Q: The target is a DUF2158 domain-containing protein from Pseudomonadota: MEEIKVGTIVQLKSGSPLMTVVLVRDNEQVVCKWFEQNKSNEDTFPKAALDIYHENSGSFVTEY

The starting antibody Fv, with each chain numbered sequentially, is: VH: EVQLVQSGAEVKKPGESLKISCKGSGYDFAESLMGWVRQMPGKGLEWMGDILPVANLITYSEKFKVQVTISADKSISTAYLQWSSLKASDTAMYYCARESYYESDGVVFVLEYWGQGTLVTVSS VL: DIVMTQTPLSLSVTPGQPASISCRSSQSLLDSYGNNYLHWYLQKPGQSPQLLIYKASDRASGVPDRFSGSGSGTDFTLKISRVEAEDVGVYYCSQTYDSPYTFGQGTKVEIK

Computed backbone of the complex, before any changes:
């Protein structure tokens, strides 16, 4: 099972901007940071609500 | 023991470039936020921004966003603050400061550990 | 940006007497969990800032119990129960509730 750690890029399973994990808590939650409209945002999410973002997941992209 | 050691004082002329450094030890440098704080002569403290080195995630105070570049090199546990063209108004003391966090039901970040400061003097 | 306003800006204290510094924020620093994102620093002459109080009322490691913090939301107070010579310097309040982090203007404390 892939591990969420500090620096992991995640997204809510329901959809959201990509977020960066800045802290992993002992209670199965993580603190995430992201930017919207030039504003830095930060909030805490349960790991169960998140997907790890994989740059090439399900897509073919070469020579970007 | 957490230690932040900054590069030495600089005397520069307007228009010159400069990169100052802050080396962190005694903690996981790559996974901790490192901030930069300016103190102009005889003035108070101004947060400039921070970086999470493992993700290269940089947050700037809007005031400083186009004036400086924040970066880090995880391989040598060092954060940087950089100017491409110094102005006399950049004369100040610059501190690096590592964020600590404190938990209860929520999480509070705070600038707990500070470097010794780097004095930058820019004069014609 | 959250504006942090300190009063007084300068304070002259007889050794052994109490001192009190006020900090007011332009918006609440209290989260839904009851945490106040308000911190106090002392910058002694020629030194880096040092953390005294975090979360409005919690003393940082090694900070003497003559320092205490109180308040919530927008109004906060730092108290020194008996000022000592080593307490001279500039005191700053600071918020980490929202980006950018901001500081008060500072309160210079000196011995008279």
């Amino acid at each position: 099972m892939e591990e969420i750690k500090v620096g992991t890029i995640v997204q809510l399973k329901s959809g959201s901007p990509l977020m960066t994990v800045v802290l992993v808590r002992d209670n199965e939650q993580v603190v995430c940071k992201w930017f919207e409209q030039n504003k830095s945002n930060e909030d805490t999410f349960p790991k169960a609500a998140l997907d790890i973002y994989h740059e090439n997941s399900g897509s073919f992209v070469t020579e970007y | 023991e957490v230690q932040l050691v900054q590069s030495g004082a600089e005397v520069k002329k307007p228009g010159e470039s400069l990169k100052i450094s802050c080396k962190g030890s005694g903690y996981d440098f790559a996974e901790s936020l490192m901030g930069w704080v300016r103190q102009m002569p005889g003035k108070g403290l101004e947060w400039m921004g921070d970086i999470l080195p493992v993700a290269n995630l940089i947050t700037y105070s809007e005031k400083f966003k186009v004036q400086v570049t924040i970066s880090a090199d995880k391989s040598i546990s060092t954060a940087y603050l950089q100017w491409s063209s110094l102005k006399a108004s950049d004369t100040a003391m610059y501190y690096c400061a590592r964020e600590s966090y404190y938990e209860s039901d929520g999480v509070v970040f705070v600038l707990e550990y500070w470097g010794q400061g780097t004095l930058v003097t820019v004069s014609s | 940006d959250i504006v942090m306003t300190q009063t007084p800006l300068s304070l002259s204290v007889t050794p052994g007497q109490p001192a009190s510094i006020s900090c007011r924020s332009s918006q609440s620093l209290l989260d839904s969990y009851g945490n106040n994102y308000l911190h106090w620093y002392l910058q002694k002459p020629g030194q880096s800032p040092q953390l005294l109080i975090y979360k409005a009322s919690d003393r940082a490691s090694g900070v003497p119990d003559r320092f205490s913090g109180s308040g919530s939301g927008t109004d906060f107070t730092l108290k020194i129960s008996r000022v000592e010579a080593e307490d001279v310097g500039v005191y700053y309040c600071s918020q980490t509730y929202d980006s950018p982090y901001t500081f008060g203007q500072g309160t210079k404390v000196e011995i008279k």

A: All structures and binding effects here are computed, not measured, and may be mistaken.

Q: In the heavy chain, Val54 rests against target Val6, Ala55 grazes target Gly7 and Thr20, and Glu103 forms a salt bridge with target Arg25. Which way does binding move with V54M+A55S+E103Y?

A: Predicted binding deteriorates sharply, so the parent stays. No reliable pose emerges. Losing the salt bridge may contribute, but this step cannot separate the three replacements.

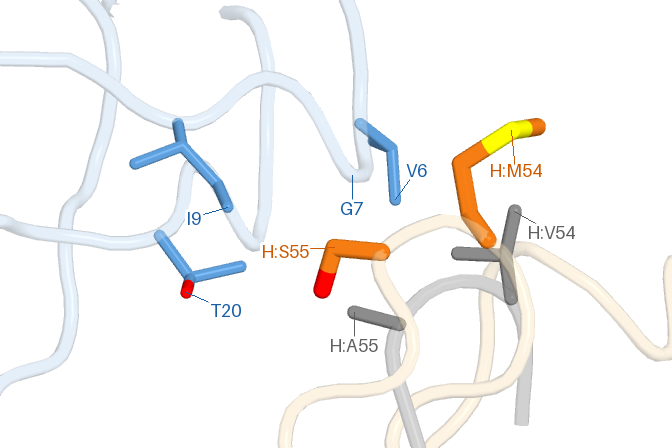
Heavy-chain V54M+A55S near target Val6, Gly7, Ile9 and Thr20, with old side chains gray, new ones orange and target residues blue. Only one of the repeated predictions is pictured each time, with dashes for its possible hydrogen bonds; the description keeps to bonds found in a majority of the models.

Q: Light-chain Tyr37, in CDR-L1, has no lasting target contact. Might Y37H bind more poorly?

A: No; predicted binding is similar, and the parent stays. Histidine makes no lasting contact either, which probably explains the tolerance.

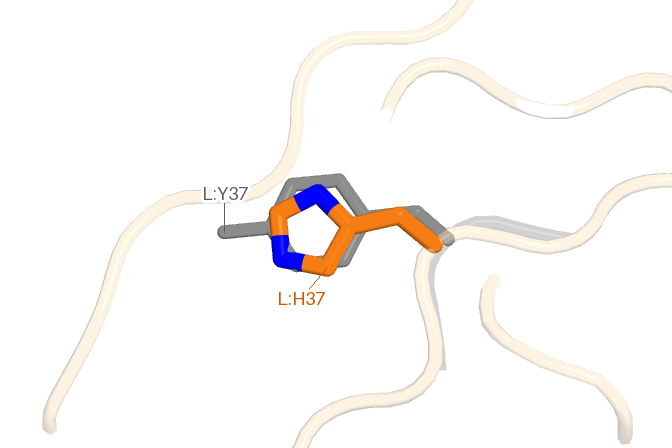
Light-chain Y37H, with no target residue close enough to draw.

Q: What affinity change is expected from heavy-chain A55S alone, where CDR-H2 grazes target Gly7 and Thr20?

A: None to speak of, so alanine remains. Serine brushes the same residues, suggesting that the earlier loss involves the other two replacements.

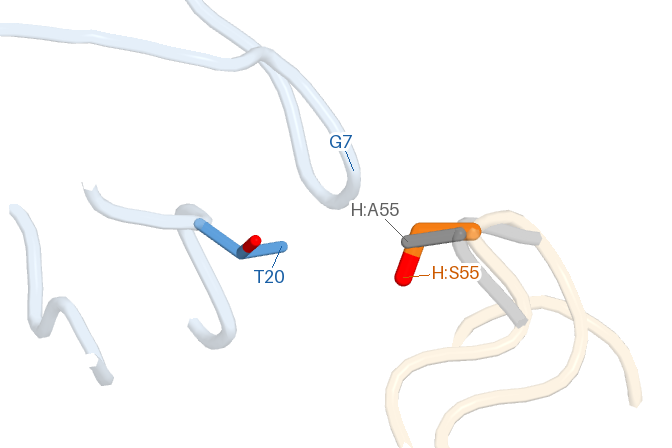
Heavy-chain A55S beside target Gly7 and Thr20.

Q: Heavy-chain Leu52, in CDR-H2, lies against target Val6 and Val22. What does L52W do to the strength of the complex?

A: It greatly weakens the modelled complex and is dropped. The pose is uncertain, but tryptophan is probably too bulky for this hydrophobic patch.

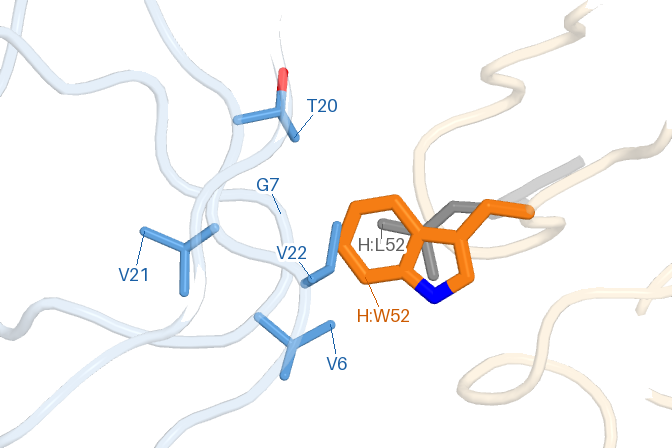
Heavy-chain L52W near target Val6, Thr20 and Val22.

Q: In the heavy chain, Ala55 skims target Gly7 and Thr20, while CDR-H3 Tyr101 and Phe109 touch target Leu23, the latter also reaching target Glu42. True or false: A55H+Y101V+F109H would boost affinity.

A: False; predicted affinity falls steeply, and the parent stays. There is no dependable pose. Lost aromatic packing around Leu23 is plausible, though no single replacement can be blamed.

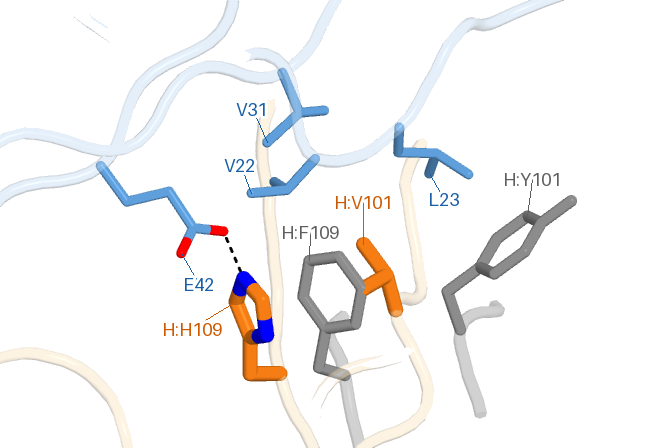
Heavy-chain Y101V+F109H near target Val22, Leu23, Val31 and Glu42.

Q: Heavy-chain Asp50, in CDR-H2, forms a salt bridge with target Lys33. In which direction does D50E shift binding?

A: No real shift is predicted, so aspartate remains. Glutamate keeps the bridge, which apparently accommodates either length of acidic side chain.

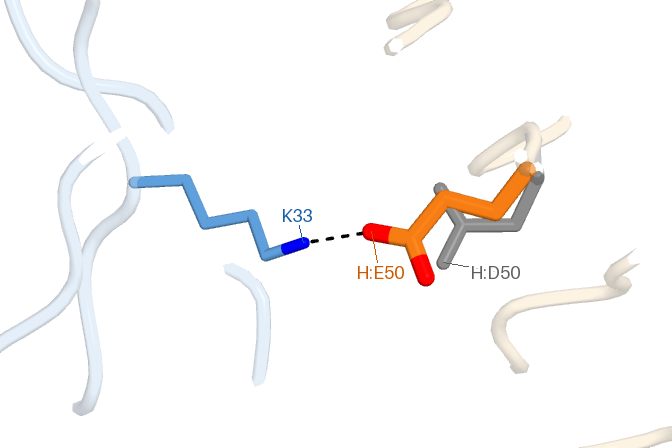
Heavy-chain D50E beside target Lys33.

Q: Heavy-chain Tyr101 leans on target Leu23. Might Y101R bind more poorly?

A: Yes, much poorer binding is expected, and tyrosine stays. The complex cannot be placed reliably; a charged side chain likely suits the nonpolar leucine less than an aromatic ring does.

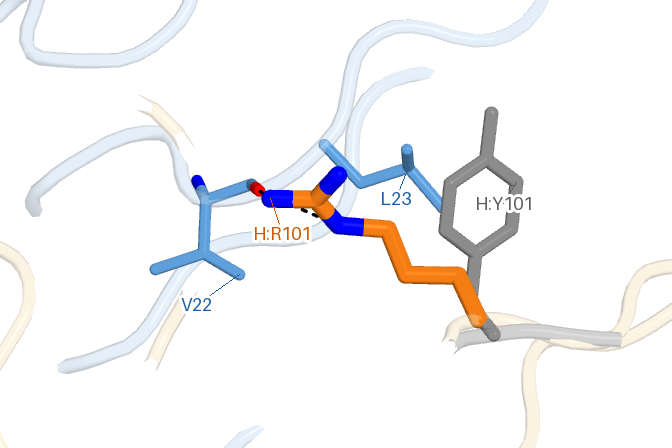
Heavy-chain Y101R near target Val22 and Leu23.

Q: Heavy-chain Leu57, in CDR-H2, nestles against target Thr20, Lys33 and Phe35. What is the expected affinity change for L57I?

A: A large predicted decrease, so leucine stays. No trustworthy pose shows why. Isoleucine is just as large but branches nearer the backbone, so shape probably matters here.

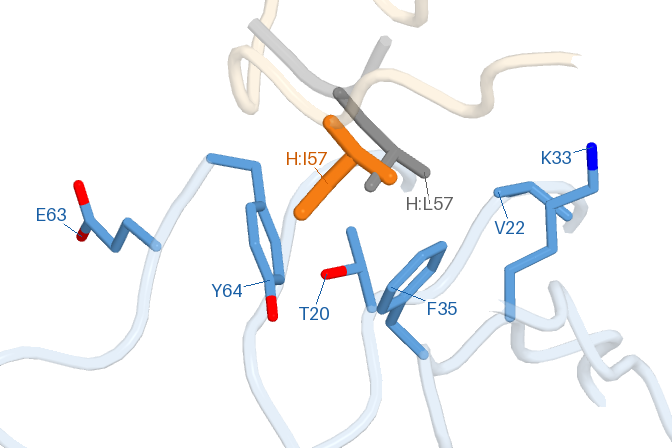
Heavy-chain L57I near target Thr20, Val22, Lys33 and Phe35.

Q: Heavy-chain Val54, in CDR-H2, touches target Val6. Which way does binding go with V54H?

A: Computed binding deteriorates greatly, and the parent stays. The pose is unresolved, but a larger, more polar ring may spoil a snug contact between two valines.

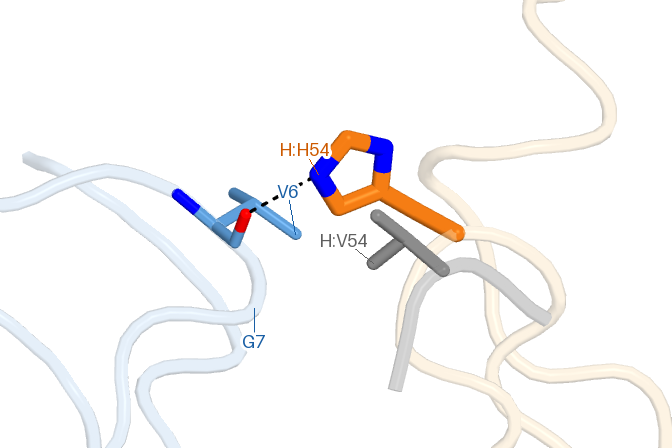
Heavy-chain V54H beside target Val6 and Gly7.

Q: Heavy-chain Asp28, in CDR-H1, makes no consistent target contact. Might D28N bind more poorly?

A: No; similar binding is expected, and the replacement is not kept. Asparagine also stays unengaged, so this charge seems to matter little.

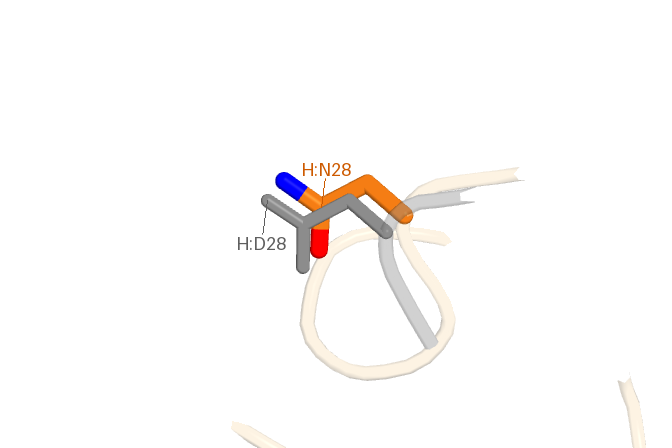
Heavy-chain D28N, with no target residue near enough to show.

Q: Heavy-chain Val107, in CDR-H3, sits against target Leu23, Arg25 and Val31. What affinity change is expected for V107L?

A: A predicted decrease, so valine remains. The new contacts are uncertain; the longer leucine may crowd this site.

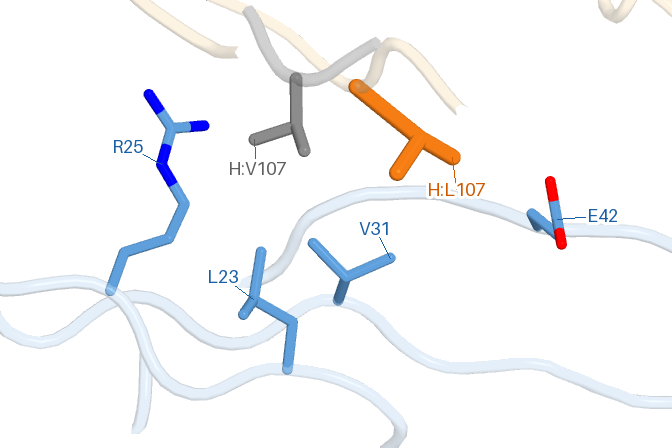
Heavy-chain V107L near target Leu23, Arg25, Val31 and Glu42.

Q: What does heavy-chain Y101Q, replacing the ring on target Leu23, do to the strength of the complex?

A: It is predicted to weaken it severely and is dropped. No clear pose results. Like arginine, glutamine lacks an aromatic face, which this contact may need.

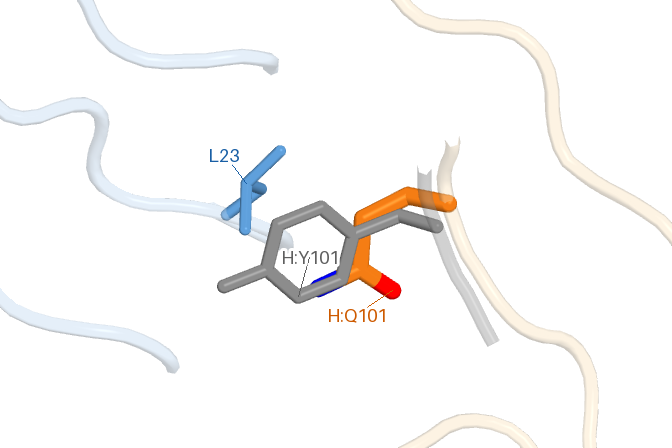
Heavy-chain Y101Q beside target Leu23.

Q: True or false: heavy-chain Y101W, at that same contact with target Leu23, would boost affinity.

A: False; predicted affinity stays about level, and tyrosine is retained. Tryptophan still covers Leu23, and heavy-chain Phe109 gains contact with target Val31. This tolerance supports a preference for an aromatic ring.

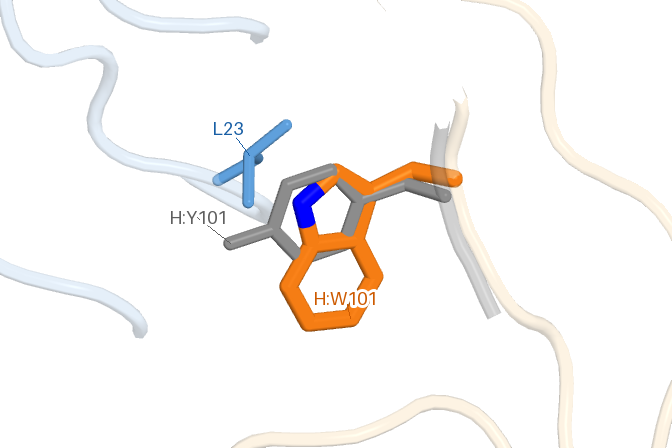
Heavy-chain Y101W beside target Leu23.

Q: Light-chain Ser99, in CDR-L3, only brushes target Lys39 and Ser40. In which direction does S99D move binding?

A: Predicted binding improves, and this becomes the parent. Asp99 makes a backbone hydrogen bond with Lys39 and hydrogen bonds to the backbone and side chain of Ser40. Heavy-chain Ala55 also settles against target Gly7. The carboxylate probably helps as a good hydrogen-bond acceptor beside a positively charged lysine.

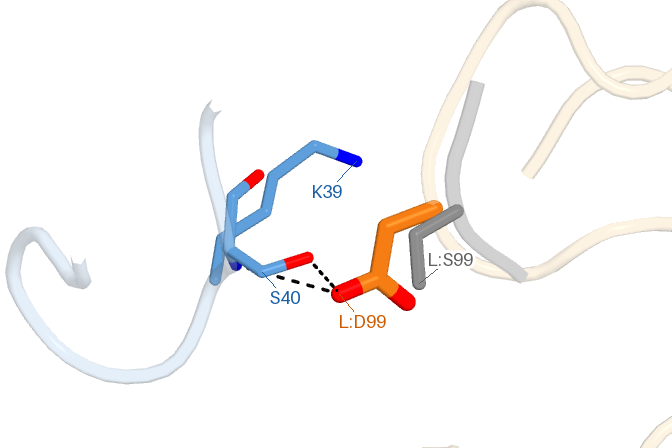
Light-chain S99D beside target Lys39 and Ser40.

Q: In heavy-chain CDR-H3, Glu99 has no stable target contact, Gly106 grazes target Arg25, and Phe109 lies on target Leu23 and Glu42. Might E99Q+G106L+F109S bind more poorly?

A: No; it is predicted to bind better, and all three replacements enter the parent. Gln99 and Leu106 make no lasting target contact, and Ser109 only skims Glu42. However, heavy-chain Tyr101 now presses against Glu42 and hydrogen bonds to it, while heavy-chain Thr59 adds packing against target Lys33. Removing the phenyl ring may give Tyr101 room, but this step isolates no single replacement.

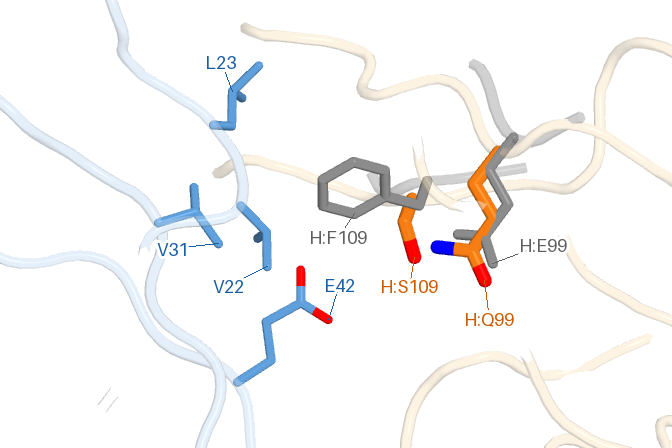
Heavy-chain E99Q+F109S near target Val22, Leu23, Val31 and Glu42.

Q: Heavy-chain Leu106 has no regular partner on the target. What is the expected affinity change on reverting it with L106G?

A: A large predicted increase, making this the parent. Gly106 again grazes target Arg25. Heavy-chain Asp105 gains a backbone hydrogen bond to Arg25, and heavy-chain Tyr101 reaches target Val22, although heavy-chain Val107 loses target Leu23. Glycine's backbone freedom probably lets the loop seat better.

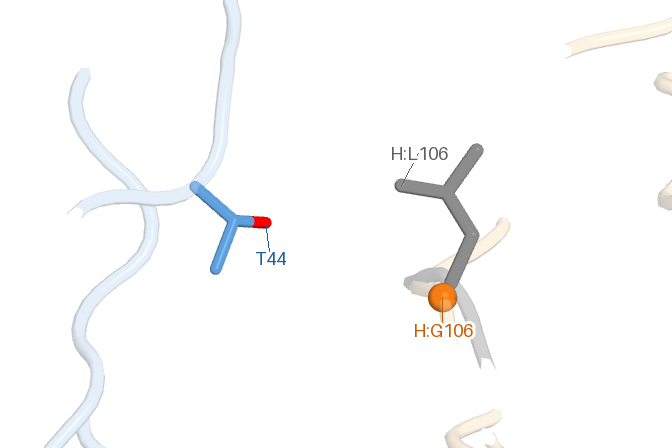
Heavy-chain L106G near target Thr44.

Q: Heavy-chain Ser109 lightly touches target Glu42. True or false: restoring phenylalanine with S109F would boost affinity.

A: False; predicted affinity goes down, so serine stays. Phe109 lies against Glu42, but heavy-chain Tyr101 loses its packing with target Val22 and Glu42, and heavy-chain Asp105 loses its backbone bond to target Arg25. The small residue appears to help by leaving space for its neighbours.

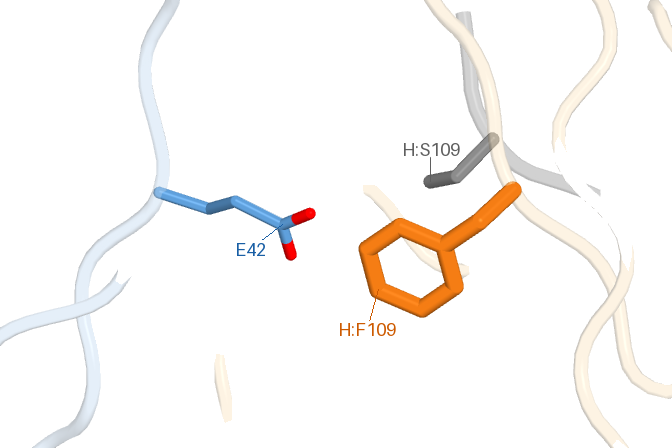
Heavy-chain S109F beside target Glu42.

Q: Which design is best overall?

A: The one with heavy-chain E99Q+F109S and light-chain S99D. It has a confidently modelled interface and is predicted to bind far better than the start, though the contribution of E99Q is never isolated. Its sequence is: VH: EVQLVQSGAEVKKPGESLKISCKGSGYDFAESLMGWVRQMPGKGLEWMGDILPVANLITYSEKFKVQVTISADKSISTAYLQWSSLKASDTAMYYCARQSYYESDGVVSVLEYWGQGTLVTVSS VL: DIVMTQTPLSLSVTPGQPASISCRSSQSLLDSYGNNYLHWYLQKPGQSPQLLIYKASDRASGVPDRFSGSGSGTDFTLKISRVEAEDVGVYYCSQTYDDPYTFGQGTKVEIK

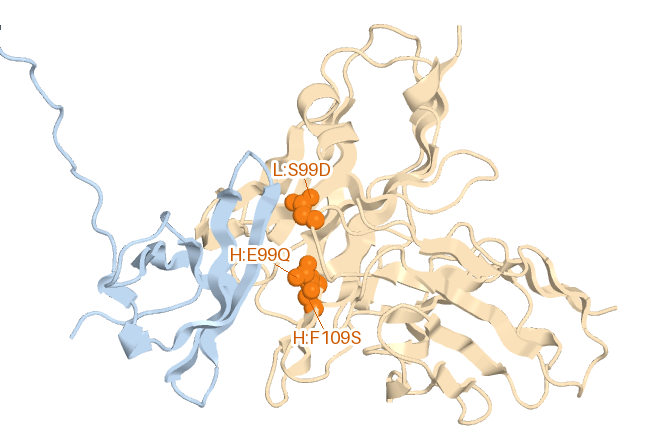
The whole final complex, with the target pale blue, the binder pale orange and side chains that differ from the start as orange spheres.

Q: What does this target want from a binder?

A: The predictions favor closely fitted aliphatic side chains in the heavy chain: Leu52 and Val54 at the patch formed by target Val6 and Val22, Leu57 by target Thr20 and Phe35, and Val107 by target Arg25 and Val31. Heavy-chain position 101 favors an aromatic ring on target Leu23, supported in its loop by glycine at 106 and a small serine at 109.

The favored design also pairs acids with the target's basic residues: heavy-chain Asp50, where glutamate serves too, with Lys33, heavy-chain Glu103 with Arg25, and light-chain Asp98 with Lys39. Light-chain Asp99 adds hydrogen bonds to target Lys39 and Ser40.

In the heavy chain, the predictions argue against extra bulk at 52, 54, 106, 107 and 109, altered branching at 57, and nonaromatic residues at 101.